The target is the CRISPR-associated endoribonuclease Cas2 from Termititenax.

Target sequence: MGWFLVCFDLPTNNKKERRNAYRFRRHLLKQGYSMVQQSIYSRSYYNAERAEQFIKDIKVSAPTDGNIQMLTLTEQQWQQIVHIGNSGYQNSKYKQEPAQPTTKQIAFW

Starting minibinder sequence: SGSEASLYLFNLYQKEGGDAEAAKKVLIRLLREIEKNASGELKKKIEELKEKIKKIGGEDALPIFFMVLEARSPEQVIKIIEKLLEEAN

Structure prediction before any mutation:
């Protein structure tokens, strides 16, 4: 069992590029990814065969005019992620979960 | 920070159903939060943006919402929404 981090920088200078970037993000969500940070999405996988399928999917679905990187983490590495700035995620014995943000987080812009 | 705000908005969007209606609700709520600290001129602009968001179709609301998730400041949120609403007309 492990985790993907999908990190991307997609161009958004015109309407077509913005649409492509949105469609890629929507695709990630439909494939079970969740947002970790701006332009960083994550998903778990059970084994190497499943991991290979997810990598192939990203290669096919990615827009051609952006930069996309995938990192793989073991479950232990995922659980050992250090969170700085507090409460983007909470560690648990069995899973990482996003903390519920408060209205204060909007006000601190 | 903008990253914390983006996570809050994303989680709220998912809680509201993760669809175009959820995107509109979250965008309008965000604009109301920004409006609380806005001057008279900016406040008028925000009211106009809220009304336009109510009228757009879901095919336009979702791209706006996801672009707003990449914003790093309330000023950037306003610019993104304004630009993309103009393109939707």
């Amino acid at each position: 069992m492990g985790w993907f981090l999908v990190c991307f920088d997609l161009p958004t200078n015109n309407k077509k590029e913005r649409r492509n970037a949105y469609r890629f993000r929507r695709h990630l969500l439909k494939q079970g990814y969740s947002m970790v940070q701006q332009s960083i999405y994550s998903r778990s996988y059970y084994n190497a065969e499943r991991a290979e399928q997810f990598i192939k999917d990203i290669k096919v679905s990615a827009p051609t005019d952006g930069n996309i990187q995938m990192l793989t983490l073991t479950e232990q590495q995922w659980q050992q992620i250090v969170h700085i700035g507090n409460s983007g995620y909470q560690n648990s014995k069995y899973k990482q979960e996003p903390a519920q943000p408060t209205t204060k987080q909007i006000a601190f812009w | 920070s903008g990253s914390e705000a983006s996570l809050y908005l994303f989680n709220l969007y998912q809680k509201e159903g993760g669809d175009a209606e959820a995107a509109k609700k979250v965008l309008i709520r965000l604009l109301r939060e920004i409006e609380k600290n806005a001057s008279g001129e900016l406040k008028k602009k925000i009211e106009e943006l809220k009304e336009k968001i109510k009228k757009i179709g879901g095919e336009d609301a979702l791209p706006i919402f996801f672009m707003v998730l990449e914003a790093r400041s309330p000023e950037q949120v306003i610019k993104i929404i304004e630009k993309l609403l103009e393109e939707a007309n």

All structures and outcomes described here are computational predictions, and none rests on a measurement.

The first step introduces L62V into the starting binder, which serves as the initial baseline. Under this variant, interaction with the target is predicted to be disfavoured. Binder L62, in helix 4, rests against target Y22, whereas the valine variant cannot be placed on the target with confidence. Valine is shorter and less suited to a helix, so it may fall short of the tyrosine ring. L62 is retained.

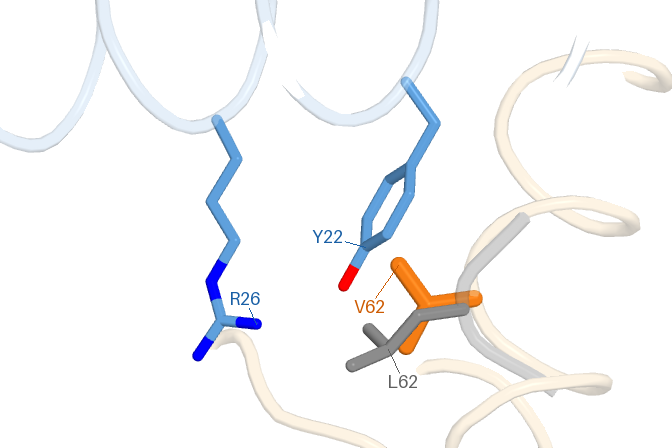
L62V is shown with target Y22 and R26, with the old side chain in gray, the new one in orange and target residues in blue. The close-ups each come from a single predicted structure, whose polar contacts are dashed; the text goes by what most predictions agree on, which may be fewer bonds.

Step 2 tests L9T/V77P, and predicted target engagement is comparable to the baseline. In helix 1, binder L9 only grazes target I106, and T9 likewise grazes target F108. In helix 5, proline preserves the packing of V77 against target W109. Binder A71 gains contact with that tryptophan, while binder S1 loses its backbone hydrogen bond to it and binder E33 leaves target I106. These shifts may offset one another, and neither mutation is kept.

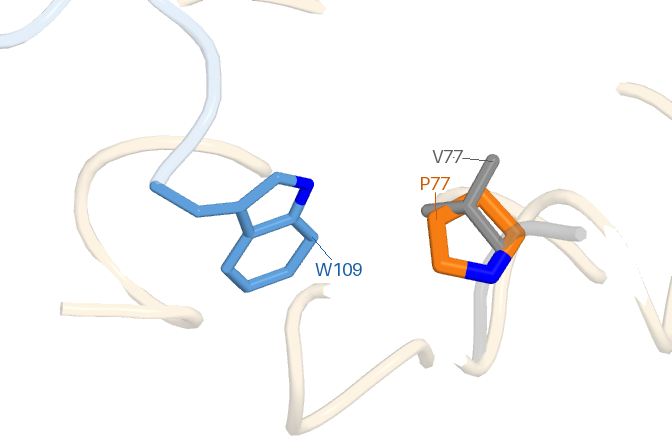
V77P is shown with target W109.

Step 3 makes S3A/S6Y/F66W, and the modelled interaction loses strength against the baseline. In binder helix 1, S3 lightly touches target Q37 and Q38, and S6 packs and hydrogen-bonds with Q38. Binder F66, in helix 4, lies against target Y22, R25 and L29. The variant has no reliable binding mode. The larger rings could crowd either site, but their effects cannot be separated, and the set is discarded.

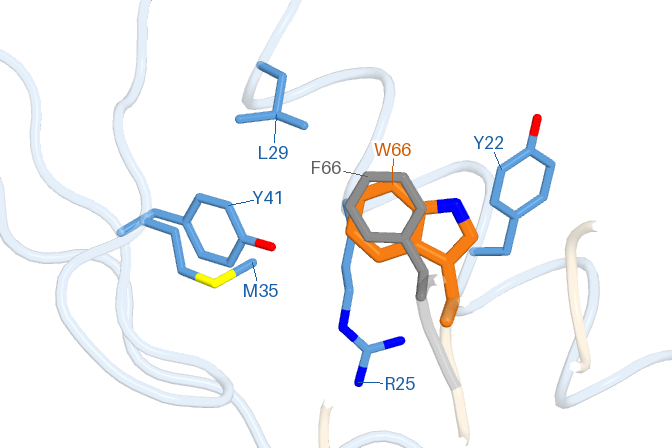
F66W is shown with target Y22, R25, L29, M35 and Y41.

Under S3Q/P63D, in step 4, interaction with the target is predicted to be favoured. Binder Q3 reaches further than serine, packing against target Q38 and hydrogen-bonding to its backbone. In helix 4, D63 keeps the proline's contact with target Y22 and adds packing and a salt bridge with target R18, a plausible fit for this arginine-rich helix. Elsewhere, binder L7 meets target M35 and binder E59 hydrogen-bonds to target Y22, while binder F66 and E70 stop packing against target L29 and R25, respectively. Either mutation may be responsible, and both enter the new baseline.

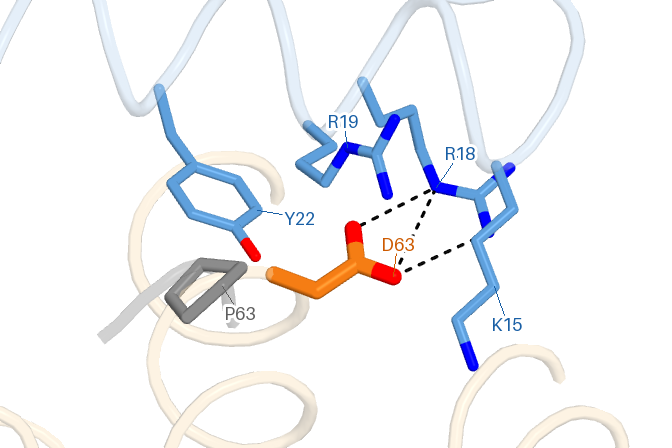
P63D is shown with target K15, R18, R19 and Y22.

Step 5 tests E87R, and predicted target engagement is greatly reduced relative to the baseline. Binder E87, in helix 5, forms a salt bridge with target R18, and with arginine in its place no dependable complex emerges. The reversal probably turns attraction into repulsion at this basic patch. E87 is retained.

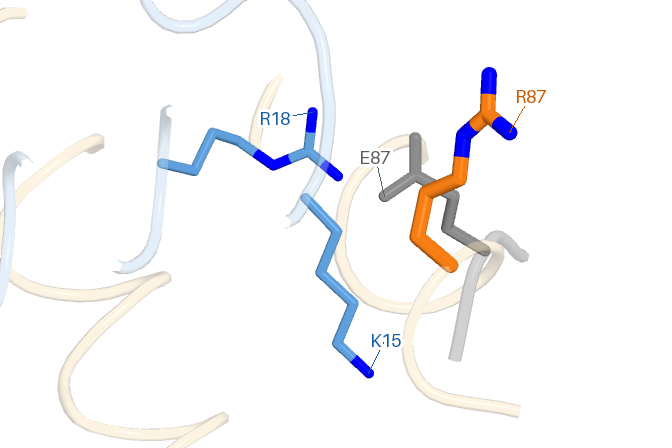
E87R is shown with target K15 and R18.

Step 6 makes F66T/M67Y in helix 4, and the modelled interaction loses considerable strength. Binder F66 covers target Y22, R25 and R26, while binder M67 lies against target T12 and R18. The variant's placement is uncertain. Threonine offers much less nonpolar surface than phenylalanine, and tyrosine is less pliable than methionine, so either could spoil the fit. Neither is kept.

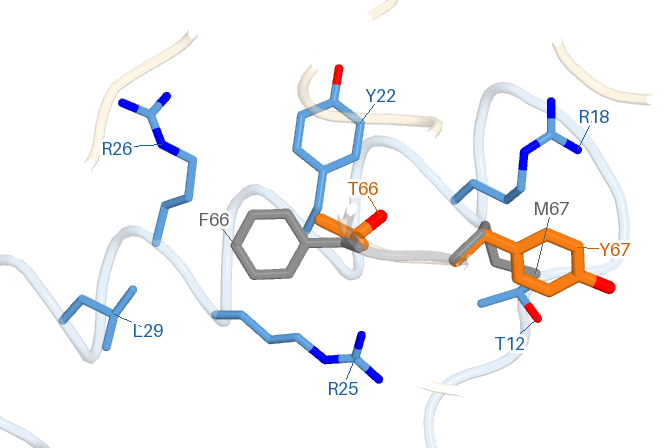
F66T/M67Y is overlaid on the earlier design's pose, with target T12, R18, Y22, R25, R26 and L29.

Under L7Y/N37F, in step 7, interaction is expected to be strongly disfavoured. Binder L7, in helix 1, contacts target M35, whereas binder N37, in helix 2, has no consistent partner on the target. The variant does not dock convincingly. Tyrosine may be too bulky beside the methionine, although an effect of phenylalanine on the binder's own fold cannot be excluded. The baseline stands.

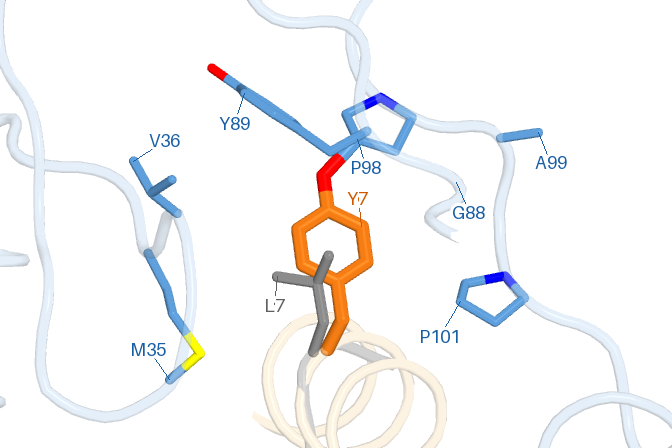
L7Y is shown with target residues including M35, V36, A99 and P101.

Step 8 tests F10Y/L69K, and computed engagement falls far below the baseline. Binder F10, in helix 1, sits on the nonpolar target residues L29 and M35, and the backbone of binder L69, in helix 4, hydrogen-bonds to target Q38. No trustworthy arrangement is found for the variant. A hydroxyl may be costly to bury at position 10, and lysine could disturb the local packing that positions the backbone at 69. Both mutations are dropped.

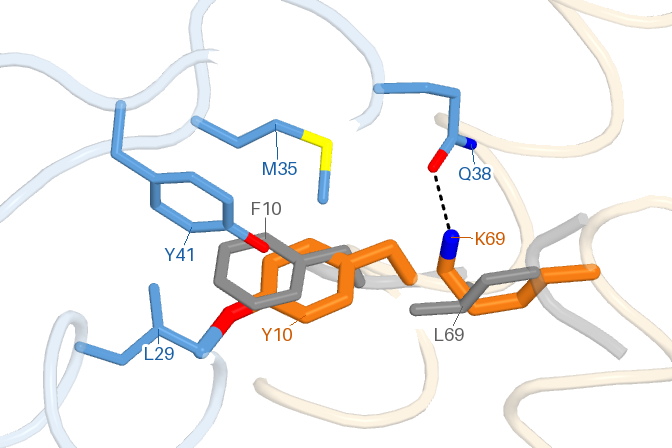
F10Y/L69K is shown with target L29, M35, Q38 and Y41.

Step 9 makes A5S/P74Q, and the predicted interaction loses strength against the baseline. Binder A5, in helix 1, and P74, in helix 5, both contact target W109. Their replacements do so too, and add hydrogen bonds to the target backbone, S5 at W109 and Q74 at F108. Binder Y8, L9 and L30 gain contact with target F108, while Y8 leaves target I106. These mostly added contacts do not explain the decline, and the pair is not kept.

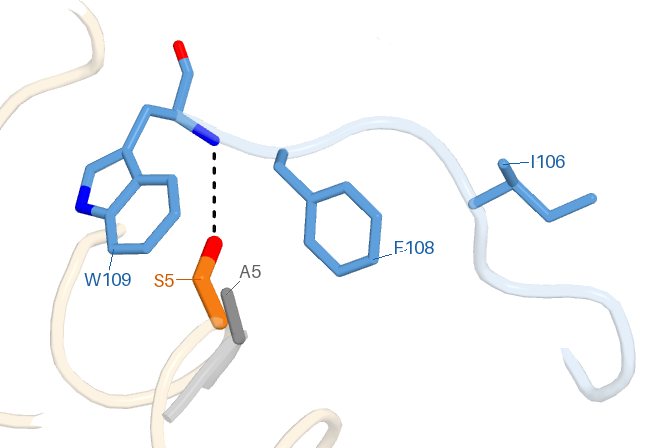
A5S is shown with target I106, F108 and W109.

Under E87W, in step 10, interaction is predicted to be strongly disfavoured. The salt bridge from binder helix 5 to target R18 is again removed, and the complex is again poorly defined. Since a neutral ring fares badly, as arginine does, loss of the acid is a likelier shared cause than repulsion alone, though both replacements are also bulky. E87 stays.

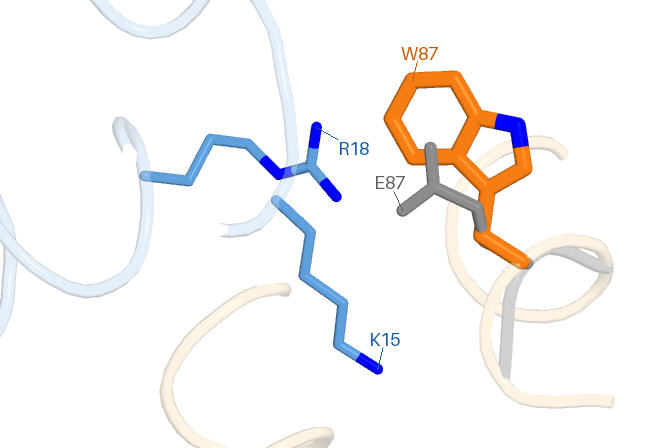
E87W is overlaid on the earlier design's pose, with target K15 and R18.

Step 11 tests S1E, and predicted engagement is sharply reduced. In the baseline, S1 lies in the binder's N-terminal loop and only brushes target W109. The glutamate variant has no well-supported position on the target. So marginal a contact does not account for so large an effect, and the mutation is discarded.

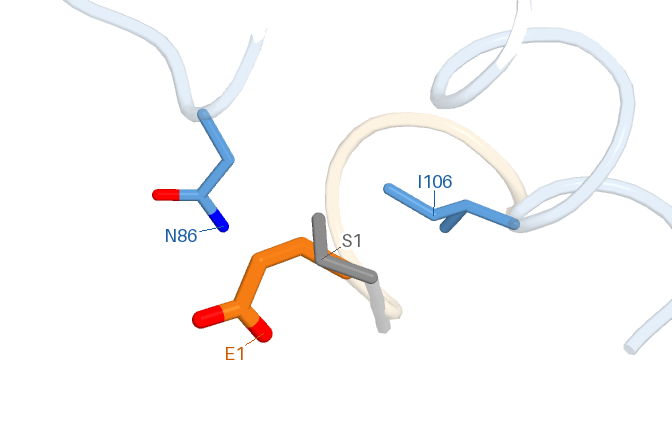
S1E is shown with target N86 and I106.

Step 12 makes F10W/E70P/R72E, and the modelled interaction loses much of its strength. Beforehand, binder F10 contacts target L29 and M35, binder E70 in helix 4 pairs with target R25, and binder R72 in the following loop hydrogen-bonds to target Q38. The new contacts cannot be assigned reliably. Tryptophan may overfill its site and proline may distort the helix, but no single mutation can be blamed. The baseline is unchanged.

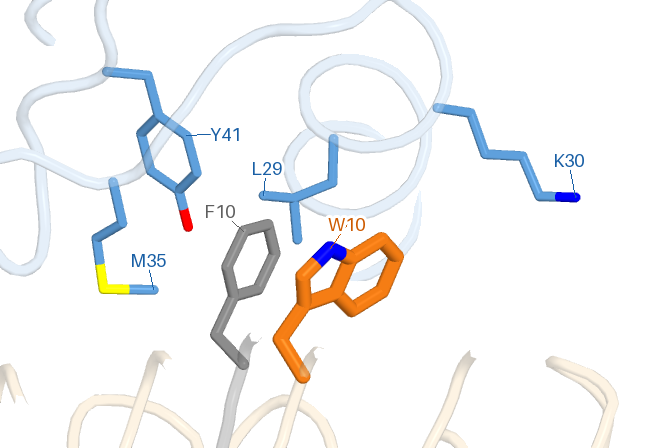
F10W is shown with target L29, K30, M35 and Y41.

Under M67W/E70Y/E87W, in step 13, interaction is expected to be heavily disfavoured. Aromatic rings replace binder M67, which contacts target T12 and R18, and binder E70 and E87, which form salt bridges with target R25 and R18, respectively. No credible pose results. E87W alone produces a large predicted loss, so this step says little about the other two mutations. None is carried forward.

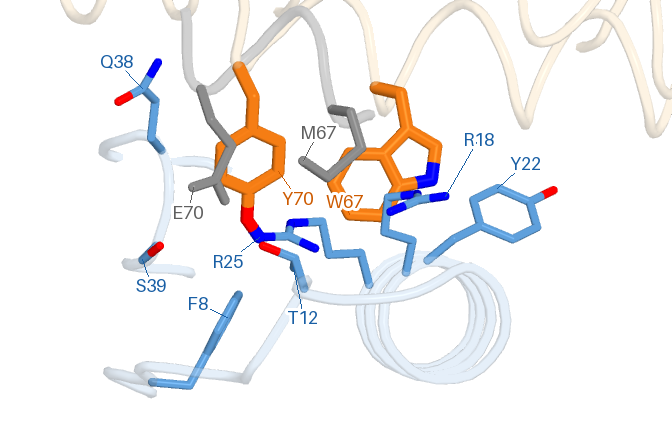
M67W/E70Y is shown with target residues including T12, R18, Y22, R25 and Q38.

Step 14 tests Y8N/Q14F/D63R, and computed engagement is greatly reduced. In helix 1, binder Y8 packs against target P101 and I106, whereas N8 only skims target I106 and A107. Binder position 14 makes marginal contact with target L29 before and after. R63 still meets target Y22, but gives up the salt bridge to target R18 and brings a positive charge near target R19. Binder E59 and D60 also lose salt bridges to target R23 and K15, respectively, and E59 loses its backbone hydrogen bond to Y22. New packing of binder R29, E33 and F66 against target I106, F108 and L29, in that order, does not compensate. Charge mismatch is a plausible contributor, though it is not isolated, and the set is dropped.

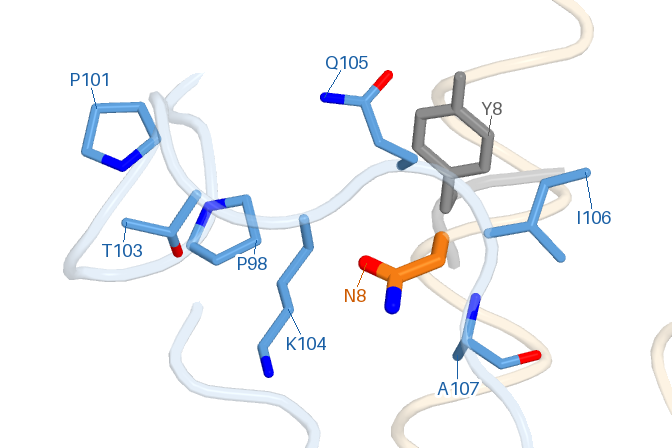
Y8N is shown with target residues including P101, Q105, I106 and A107.

Step 15 makes E70F, and the predicted interaction gains strength over the baseline. Binder helix 4 trades its salt bridge with target R25 for packing against target R25 and Q38. A ring can lie along the methylenes and flat end groups of these side chains, which may be worth more here than an ion pair. The earlier losses with E70P and E70Y may therefore reflect those particular residues or their companion mutations, rather than the missing charge. E70F joins the baseline.

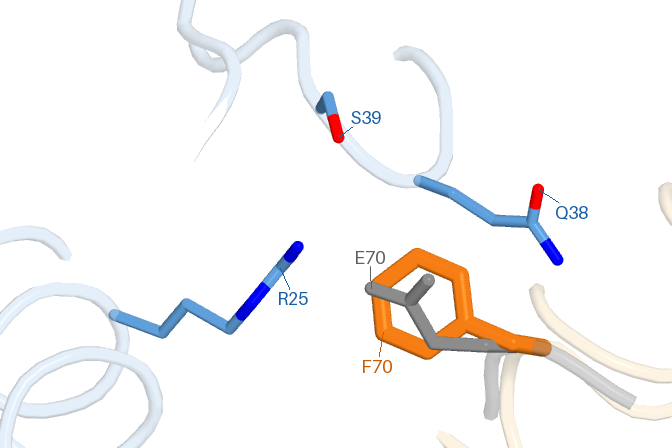
E70F is shown with target R25, Q38 and S39.

Under Y8Q/F10M/R72E, in step 16, interaction is predicted to be strongly favoured. Binder Q8 gives up the tyrosine's contacts with target P101 and T102, but packs against target I106 and A107 and hydrogen-bonds to the A107 backbone, perhaps because it reaches further than asparagine. Binder M10 keeps contact with target L29 and M35 through a more flexible side chain. Binder R72 has no persistent contact in this baseline, and E72 only grazes target W109. Binder L30 and E33 also gain packing against target F108. Credit cannot be divided among the three mutations, and all are kept.

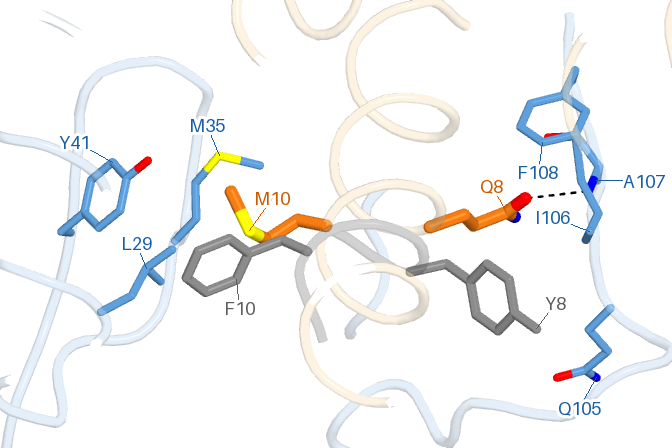
Y8Q/F10M is shown with target L29, M35, Y41, Q105, I106, A107 and F108.

The best design overall carries S3Q/Y8Q/F10M/P63D/E70F/R72E. Its interface is modelled with confidence, and it is predicted to engage the target far better than the starting design.

Final sequence: SGQEASLQLMNLYQKEGGDAEAAKKVLIRLLREIEKNASGELKKKIEELKEKIKKIGGEDALDIFFMVLFAESPEQVIKIIEKLLEEAN

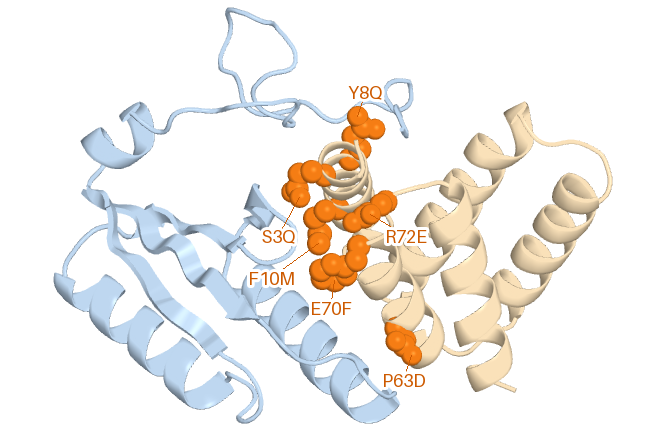
The whole final complex is shown with the target in pale blue, the binder in pale orange and side chains that differ from the start as orange spheres.

The predictions favour a binder that meets the target's basic helix with acids and nonpolar packing together. Binder D63 and E87 pair with target R18, E59 with target R23, and D60 with target K15. Alongside them, binder L62 and F66 cover target Y22 and R26, and M67 covers target T12 and R18. Not every arginine calls for an acid, since phenylalanine is preferred to glutamate at binder position 70, beside target R25. Single mutations support the choices at 62, 70 and 87 most directly.

On the target's strands and nearby L29, the models favour flexible nonpolar residues, binder L7 and M10, around target M35. Polar binder Q3 and S6 meet target Q37 and Q38, aided by the backbone of binder L69. At the target's C-terminal tail, binder Q8 reaches the A107 backbone, while the nonpolar binder residues A5, L9, L30, P74 and V77 accommodate target F108 and W109.

The predictions argue against replacing the acid at binder position 87, shortening L62 to valine or placing glutamate at position 1. With less certainty, because they appear only in combinations, they also disfavour a positive charge at 63, larger aromatic residues at 6, 7, 10, 66 and 67, and polar replacements at 5 and 74.